Fitting a minibinder to the loops of methylmalonyl-CoA mutase

A surface that mixes greasy side chains, exposed backbone and charged groups poses an awkward problem: a binder must push water off the first while leaving partners for the others. This site on methylmalonyl-CoA mutase from an Actinomycetes bacterium spread that mixture across loops and neighbouring helices.

The target sequence: MPRIVLAKPGLDGHDRGIKVVAMTLRDAGMEVIYLGLRQSVEGILLAAEQENADAVGISVLSGVHMAITSKLLIRRAELKMESIPVFVGGTISRADASELRRLGAADVFPVGTHLEDLARRVKIVISDRELALP

The starting minibinder, 91 residues long: MLWKTLREMVKFQGESGARETLKMSEEQLDEVIETWWFFVEEDDDVASPEVKEFLKDPKNREEFRKAYKELVKFGREHGVEAMLKKVEEGQ

Predicted structure:
């Protein structure tokens, strides 16, 4: 059963609650550890390590989305945790989504993504990672 | 201190983040501001020690909130490039 850590750095404020995403992933057969609101980059990554998570998902606010995600990806590399895919959700433009993927996000889910598609794409990334590991 | 604090927030946001704030309601701007304050408290490399200390005072936070919203209004009228230049040159 794939295990994913979900967190919302900063305030919860979007139309889609991270709890709805958590329910969708659980219904798709995943173990979801929801850390809640006001999570630091360090705290998210430490929780992922302690829980032996297969993936991390964050919901980010527009206006600070690039900075928060960049900090998390940089810190992931510093902690030698690049094997753990990072997923990013929020109000994110097409250009910013492309840049986040280039910076190392495994996938980006703008507001309006069908939740079934989100769950399927997360599972595919985790499954592909399992096949690629030595 | 106010202009230094504005510069450090805008540096954190980058151009893409600043551009997004030009589309936001007052309530959304409050969420962005408060999220930045959270990271200033949580990470040593988000803001200088002087800005971190400045923001401990609620009166200073309120002064900053107002100044940031005025900067966003300026950016709406003149564009994000003008906003970035204004914050860089401010005193």

All structures and effects were computed rather than measured, by comparing predicted interfaces. Each mutant was made from, and judged against, the best design so far, called the baseline. Substitutions always refer to the binder.

The first mutant combined p.Phe12Tyr and p.Glu31Thr. Phe12, in helix 1, lay against target Val64 and Ala67, while Glu31, in helix 3, grazed target Leu11, Gly13 and Leu61. Predicted binding stayed about level, and neither substitution was kept. Tyr12 had the same partners, suggesting that its hydroxyl added little, and Thr31 met target Asp12 and Leu61.

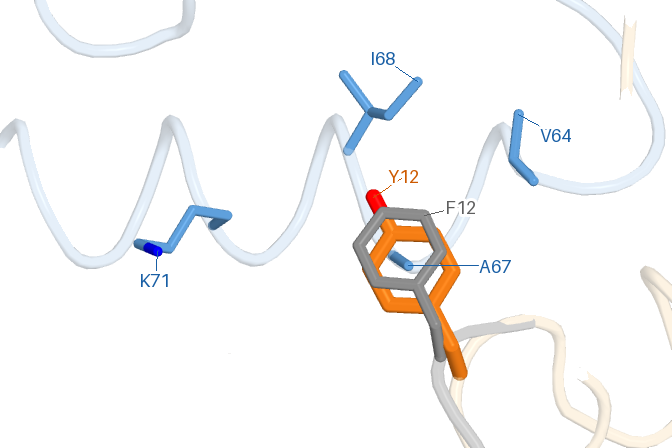
The p.Phe12Tyr site, with the old side chain gray, the new one orange, and target Val64, Ala67, Ile68 and Lys71 blue. In every panel, a dashed line is a polar contact in that particular model; only those that persist from model to model count as bonds in the text.

Next, p.Phe12Trp enlarged that same ring, and p.Thr35Val replaced a helix 3 threonine resting on target Gly10. This was a better predicted binder and became the baseline. Trp12 additionally reached target Ile68, Val35 leaned on target Leu11, and binder Glu31 gained a hydrogen bond to target His14. Burying more nonpolar surface probably helped, though neither substitution was tested alone.

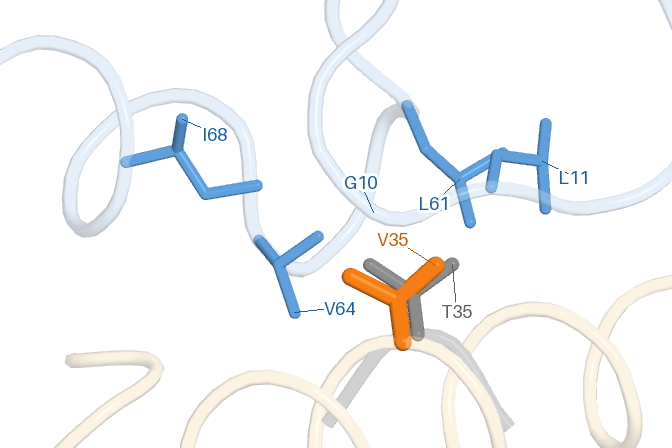
The p.Thr35Val site among target Gly10, Leu11, Leu61, Val64 and Ile68.

Another mutant carried p.Val35Ala, p.Phe39Ala, p.Glu42Tyr and p.Asp45Glu. Val35 had touched target Leu11, and Phe39, a turn further along, target Pro9, Gly10 and Ile68. Glu42 skimmed target Ser40, and Asp45, in the following loop, formed a salt bridge with target Lys71. The result was a far poorer predicted binder, with no reliable placement on the target. The alanines may have hollowed out the interface.

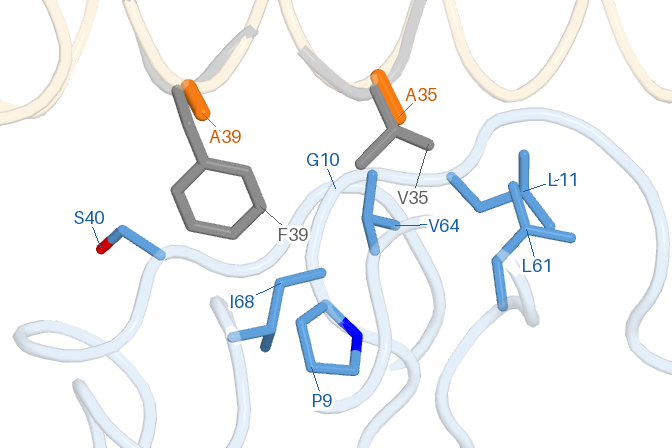
The p.Val35Ala and p.Phe39Ala sites, laid onto the earlier design's pose, near target Pro9, Gly10, Leu11 and Ile68.

The pair p.Phe38Glu and p.Asp45Gln changed a helix 3 ring covering target Gly10, Arg38, Gln39 and Ser40, along with the acid facing target Lys71. It too gave a much poorer predicted binder. No dependable complex emerged, so losing the ring, the salt bridge or both could have been responsible.

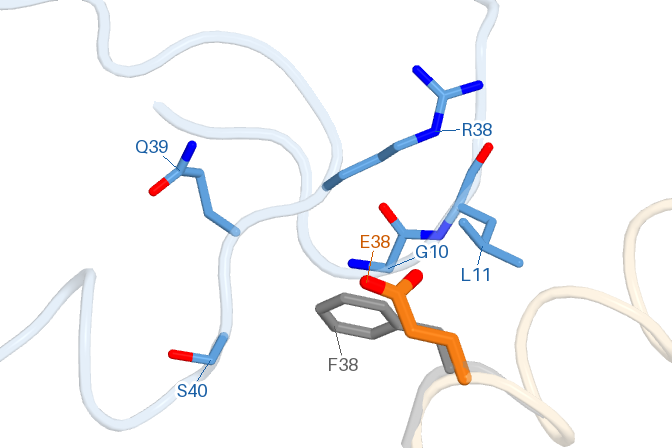
The p.Phe38Glu site beside target Gly10, Arg38, Gln39 and Ser40.

On its own, p.Glu31Met replaced the hydrogen bond partner of target His14. The mutant was neither a better nor a poorer predicted binder, and the baseline stood. Met31 settled against target Leu61, perhaps trading a polar contact for a nonpolar one of similar worth.

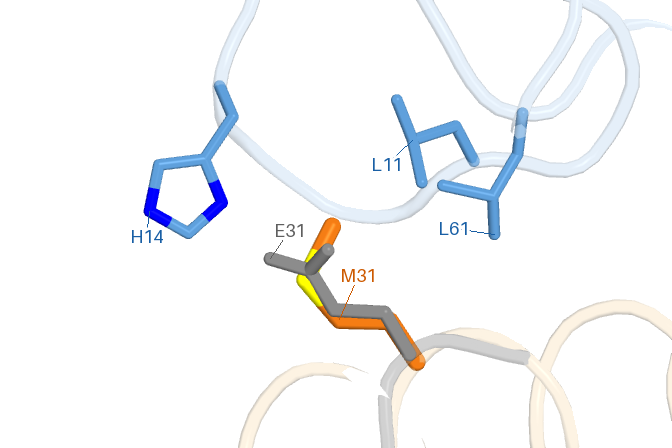
The p.Glu31Met site with target Leu11, His14 and Leu61.

With p.Phe38Asp, a short acid replaced the ring over target Gly10 and the Arg38 to Ser40 loop. This made a far poorer predicted binder. Asp38 formed a salt bridge with target Arg38, but the ring's packing vanished, and binder Phe39 lost target Pro9. A charge pair apparently could not repay the loss of a broad, flat contact.

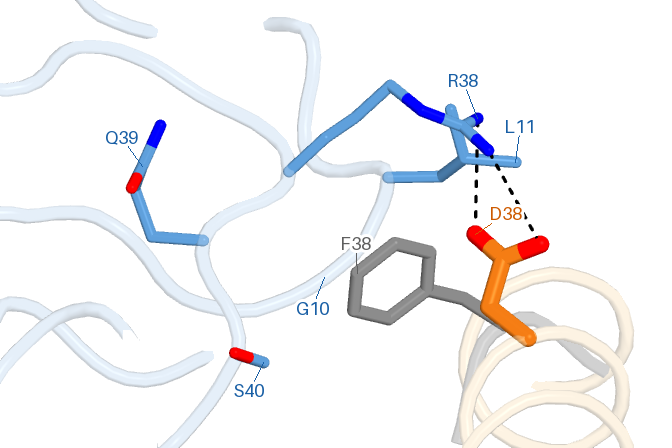
The p.Phe38Asp site beside target Arg38, Gln39 and Ser40.

Helix 3 then received p.Glu31Gln, p.Phe38Tyr, p.Phe39His and p.Glu42Lys, at positions facing the target's His14, Arg38 loop, Pro9 patch and Ser40, respectively. A poorer predicted binder resulted. Tyr38 still covered the loop and hydrogen bonded to the backbone of target Arg38, but His39 retained only target Ile68, Gln31 lost target His14, and binder Asp45 lost its salt bridge. These losses seemingly outweighed new contacts from binder Asp43 to target Ser40 and Val41.

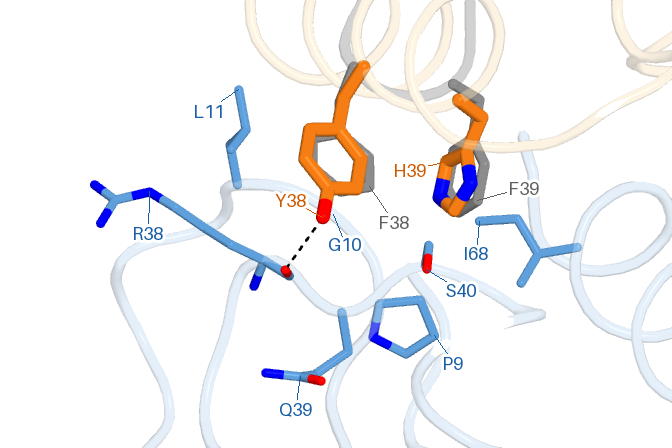
The p.Phe38Tyr and p.Phe39His sites with target Pro9, Arg38, Gln39, Ser40 and Ile68.

In the next mutant, p.Met24Leu altered a loop residue lying on target Ser62, and p.Phe38Leu altered the ring over the target's Arg38 loop. It was a poorer predicted binder. Leu24 only brushed target Ser62, and Leu38 scarcely reached target Gly10 and Leu11, suggesting that greasiness without the same reach and shape was insufficient.

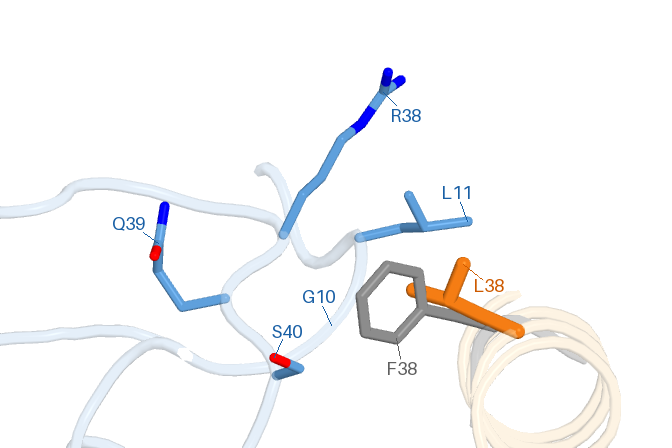
The p.Phe38Leu site near target Gly10, Leu11 and Arg38.

The set p.Glu20Asn, p.Glu31Ile, p.Phe39Tyr and p.Asp43Trp followed. Glu20, in helix 2, had hydrogen bonded to target Ser62, and Glu31 to target His14. Phe39 sat on the target's Pro9 patch and Asp43 against its Lys71. Predicted binding was far poorer. Without a trustworthy bound structure, the cause could not be traced.

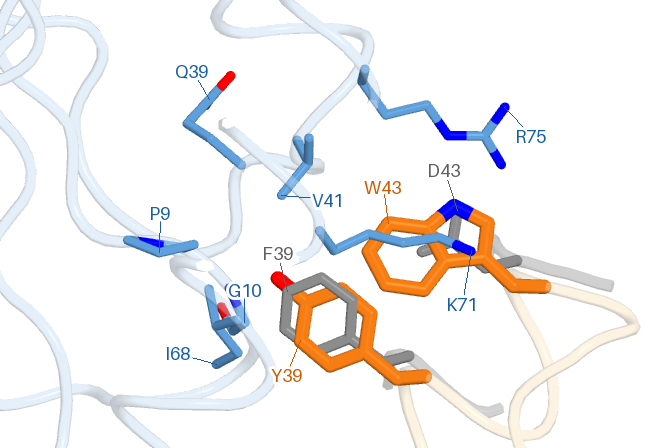
The p.Phe39Tyr and p.Asp43Trp sites with target Pro9, Val41, Ile68 and Lys71.

Then came p.Trp12Phe, p.Thr21Val, p.Met24Leu and p.Phe39Met. Trp12 and Phe39 had both touched target Ile68, while Thr21 grazed target Gly63 and Met24 met target Ser62. This mutant was a much poorer predicted binder. Phe12 fell short of target Ile68, and Met39 made only glancing contact with target Val41 and Lys71. Uncovering that isoleucine plausibly contributed.

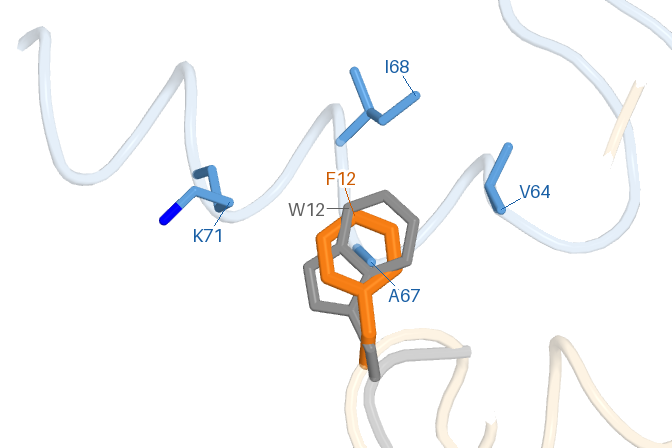
The p.Trp12Phe site with target Val64, Ala67, Ile68 and Lys71.

The single substitution p.Phe39Leu replaced the ring on target Pro9, Gly10 and Ile68. That alone produced a far poorer predicted binder, with no convincing docked arrangement. Leucine is also hydrophobic, so phenylalanine's size and flat face probably mattered.

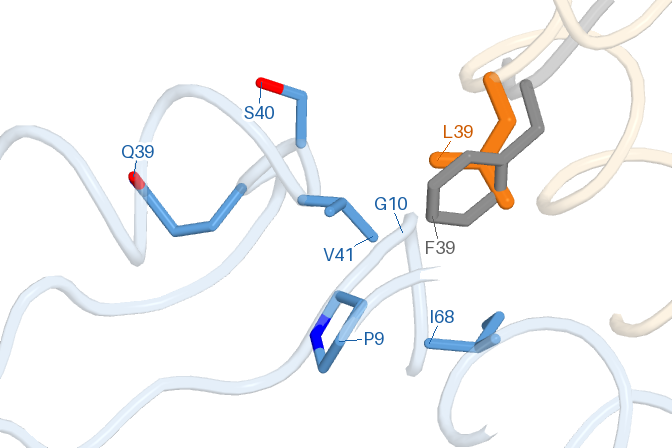
The p.Phe39Leu site near target Pro9, Gly10 and Ile68.

In helix 3, p.Val32His changed a small side chain nestled against target Leu61. The mutant was a far poorer predicted binder, and its position on the target was uncertain. A larger, more polar group may have been hard to accommodate beside the leucine.

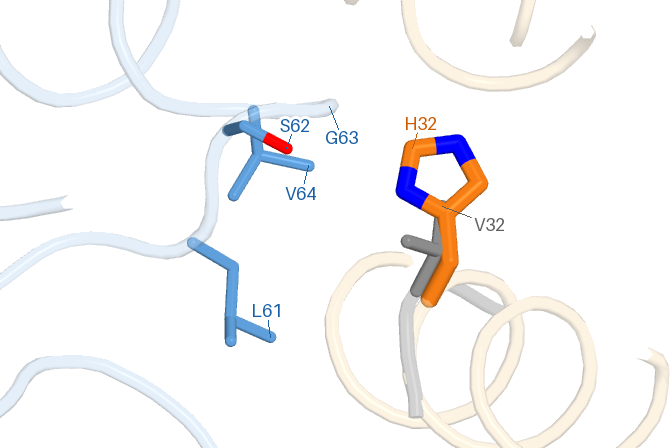
The p.Val32His site along target Leu61, Ser62, Gly63 and Val64.

With p.Met24Trp, a rigid ring system replaced the flexible chain on target Ser62. Predicted binding was again much poorer. Crowding against the target loop was one possible reason, but there was no reliable complex to confirm it.

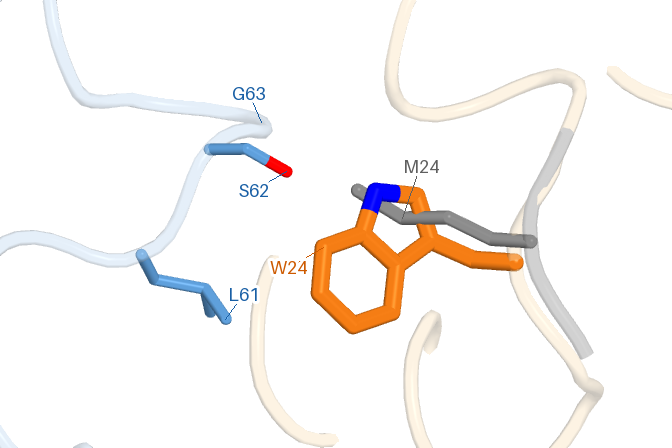
The p.Met24Trp site by target Leu61, Ser62 and Gly63.

The substitution p.Trp36Ile changed a helix 3 residue that had no consistent contact with the target. It yielded a better predicted binder and was carried forward. Ile36 merely grazed target Val64, but binder Val35 now rested against that valine. Removing bulk may have let the neighbouring surface fit more closely.

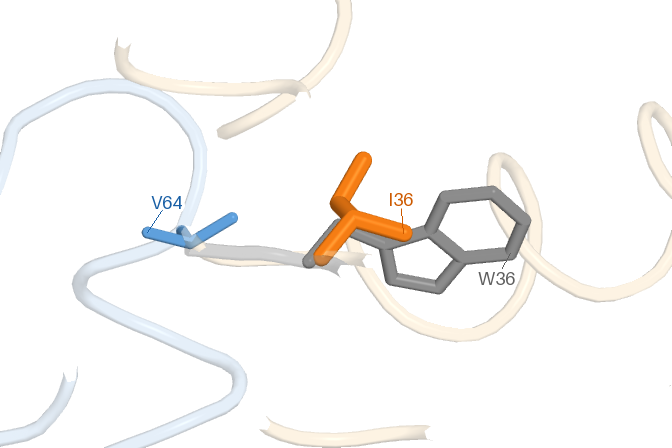
The p.Trp36Ile site near target Val64.

Onto this baseline went p.Met24Leu, p.Glu31Met, p.Trp37Phe and p.Lys85Arg. Met24 had touched target Ser62 and Glu31 had bonded to target His14, whereas Trp37 and Lys85, in helices 3 and 6, lacked lasting target contacts. The combination was a better predicted binder, and all four were kept. Met31 lay across target His14 and Leu61, Leu24 only skimmed target Ser62, and binder Glu20 exchanged its bond to that serine for contact with target His65. The contacts did not clearly explain the gain, since p.Glu31Met alone had been neutral earlier.

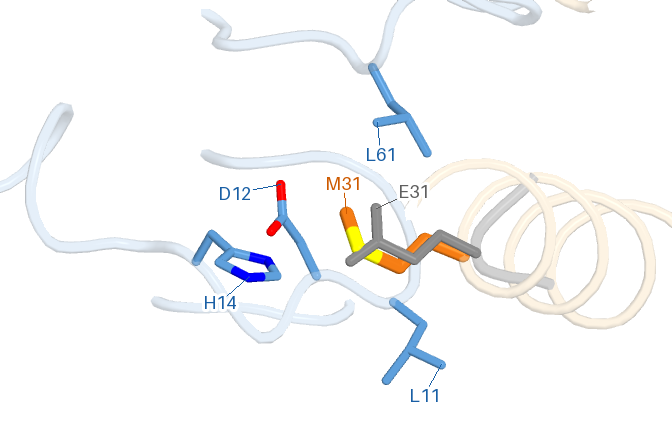
The p.Glu31Met site with target Leu11, Asp12, His14 and Leu61.

The pair p.Val32Gln and p.Phe38Arg put polar groups where the binder had covered the target's Leu61 and its Arg38 loop. This was a far poorer predicted binder. Gln32 bonded to the backbone of target Ser62 and touched target Val64. The new arginine kept target Gly10 and formed a salt bridge with target Asp12, while binder Gln13 lost its backbone bond to target Gly63. Once more, new polar contacts seemed unable to replace lost packing.

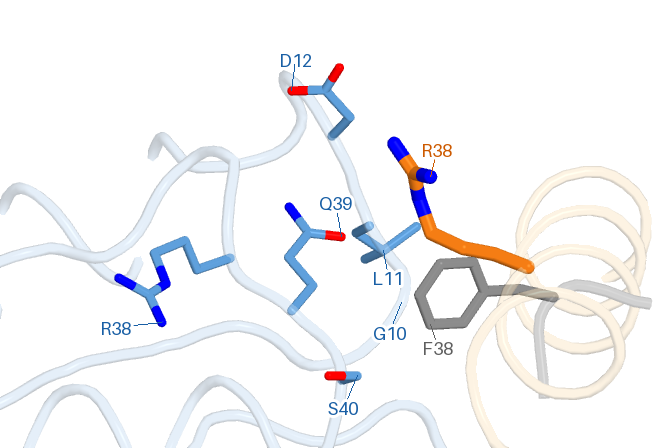
The p.Phe38Arg site among target Gly10, Asp12, Arg38 and Ser40.

Elsewhere, p.Met9Leu and p.Lys56Ser changed residues in helices 1 and 4 that had no persistent target partners. The mutant was a comparable predicted binder and was not adopted. Neither new residue engaged the target steadily, which probably explained the lack of effect.

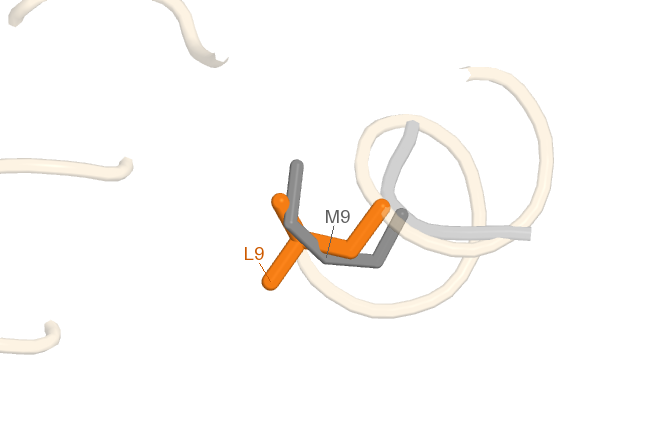
The p.Met9Leu site, with no target residue close enough to draw.

The best design therefore carried p.Phe12Trp, p.Met24Leu, p.Glu31Met, p.Thr35Val, p.Trp36Ile, p.Trp37Phe and p.Lys85Arg. It was a far better predicted binder than the start, with a confidently modelled interface.

Its sequence: MLWKTLREMVKWQGESGARETLKLSEEQLDMVIEVIFFFVEEDDDVASPEVKEFLKDPKNREEFRKAYKELVKFGREHGVEAMLRKVEEGQ

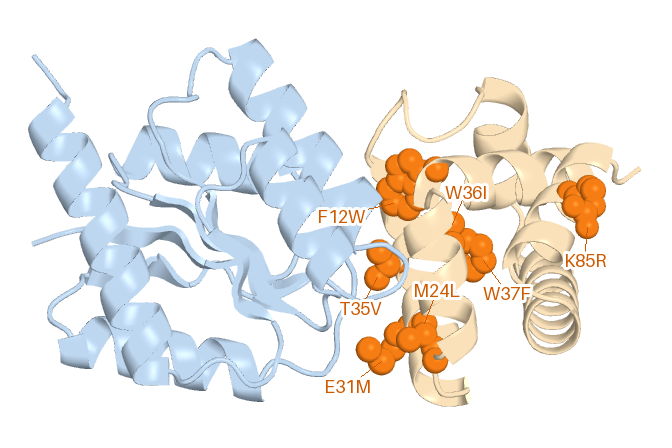
The final complex, with the target pale blue, the binder pale orange and side chains that differ from the start as orange spheres.

For this target, the predictions favored a largely nonpolar face on binder helix 3. Phe38 covered the target's Arg38 to Ser40 loop, Phe39 spanned its Pro9, Gly10 and Ile68, and compact valines at 32 and 35 met its Leu61, Leu11 and Val64. Isoleucine was preferred to tryptophan at 36. Trp12 extended the cover to target Ile68, although its benefit was never separated from that of Val35, and position 31 tolerated glutamate, threonine or methionine. Around this core, binder Gln13 and Ser16 hydrogen bonded to target Gly63 and Asp96, while Asp43 and Asp45 paired with target Lys71, contacts whose individual worth went untested.

The predictions argued against replacing either central phenylalanine, putting a larger polar residue at 32, or placing tryptophan at 24. Above all, they favored keeping a well-fitted ring over trading it for a salt bridge.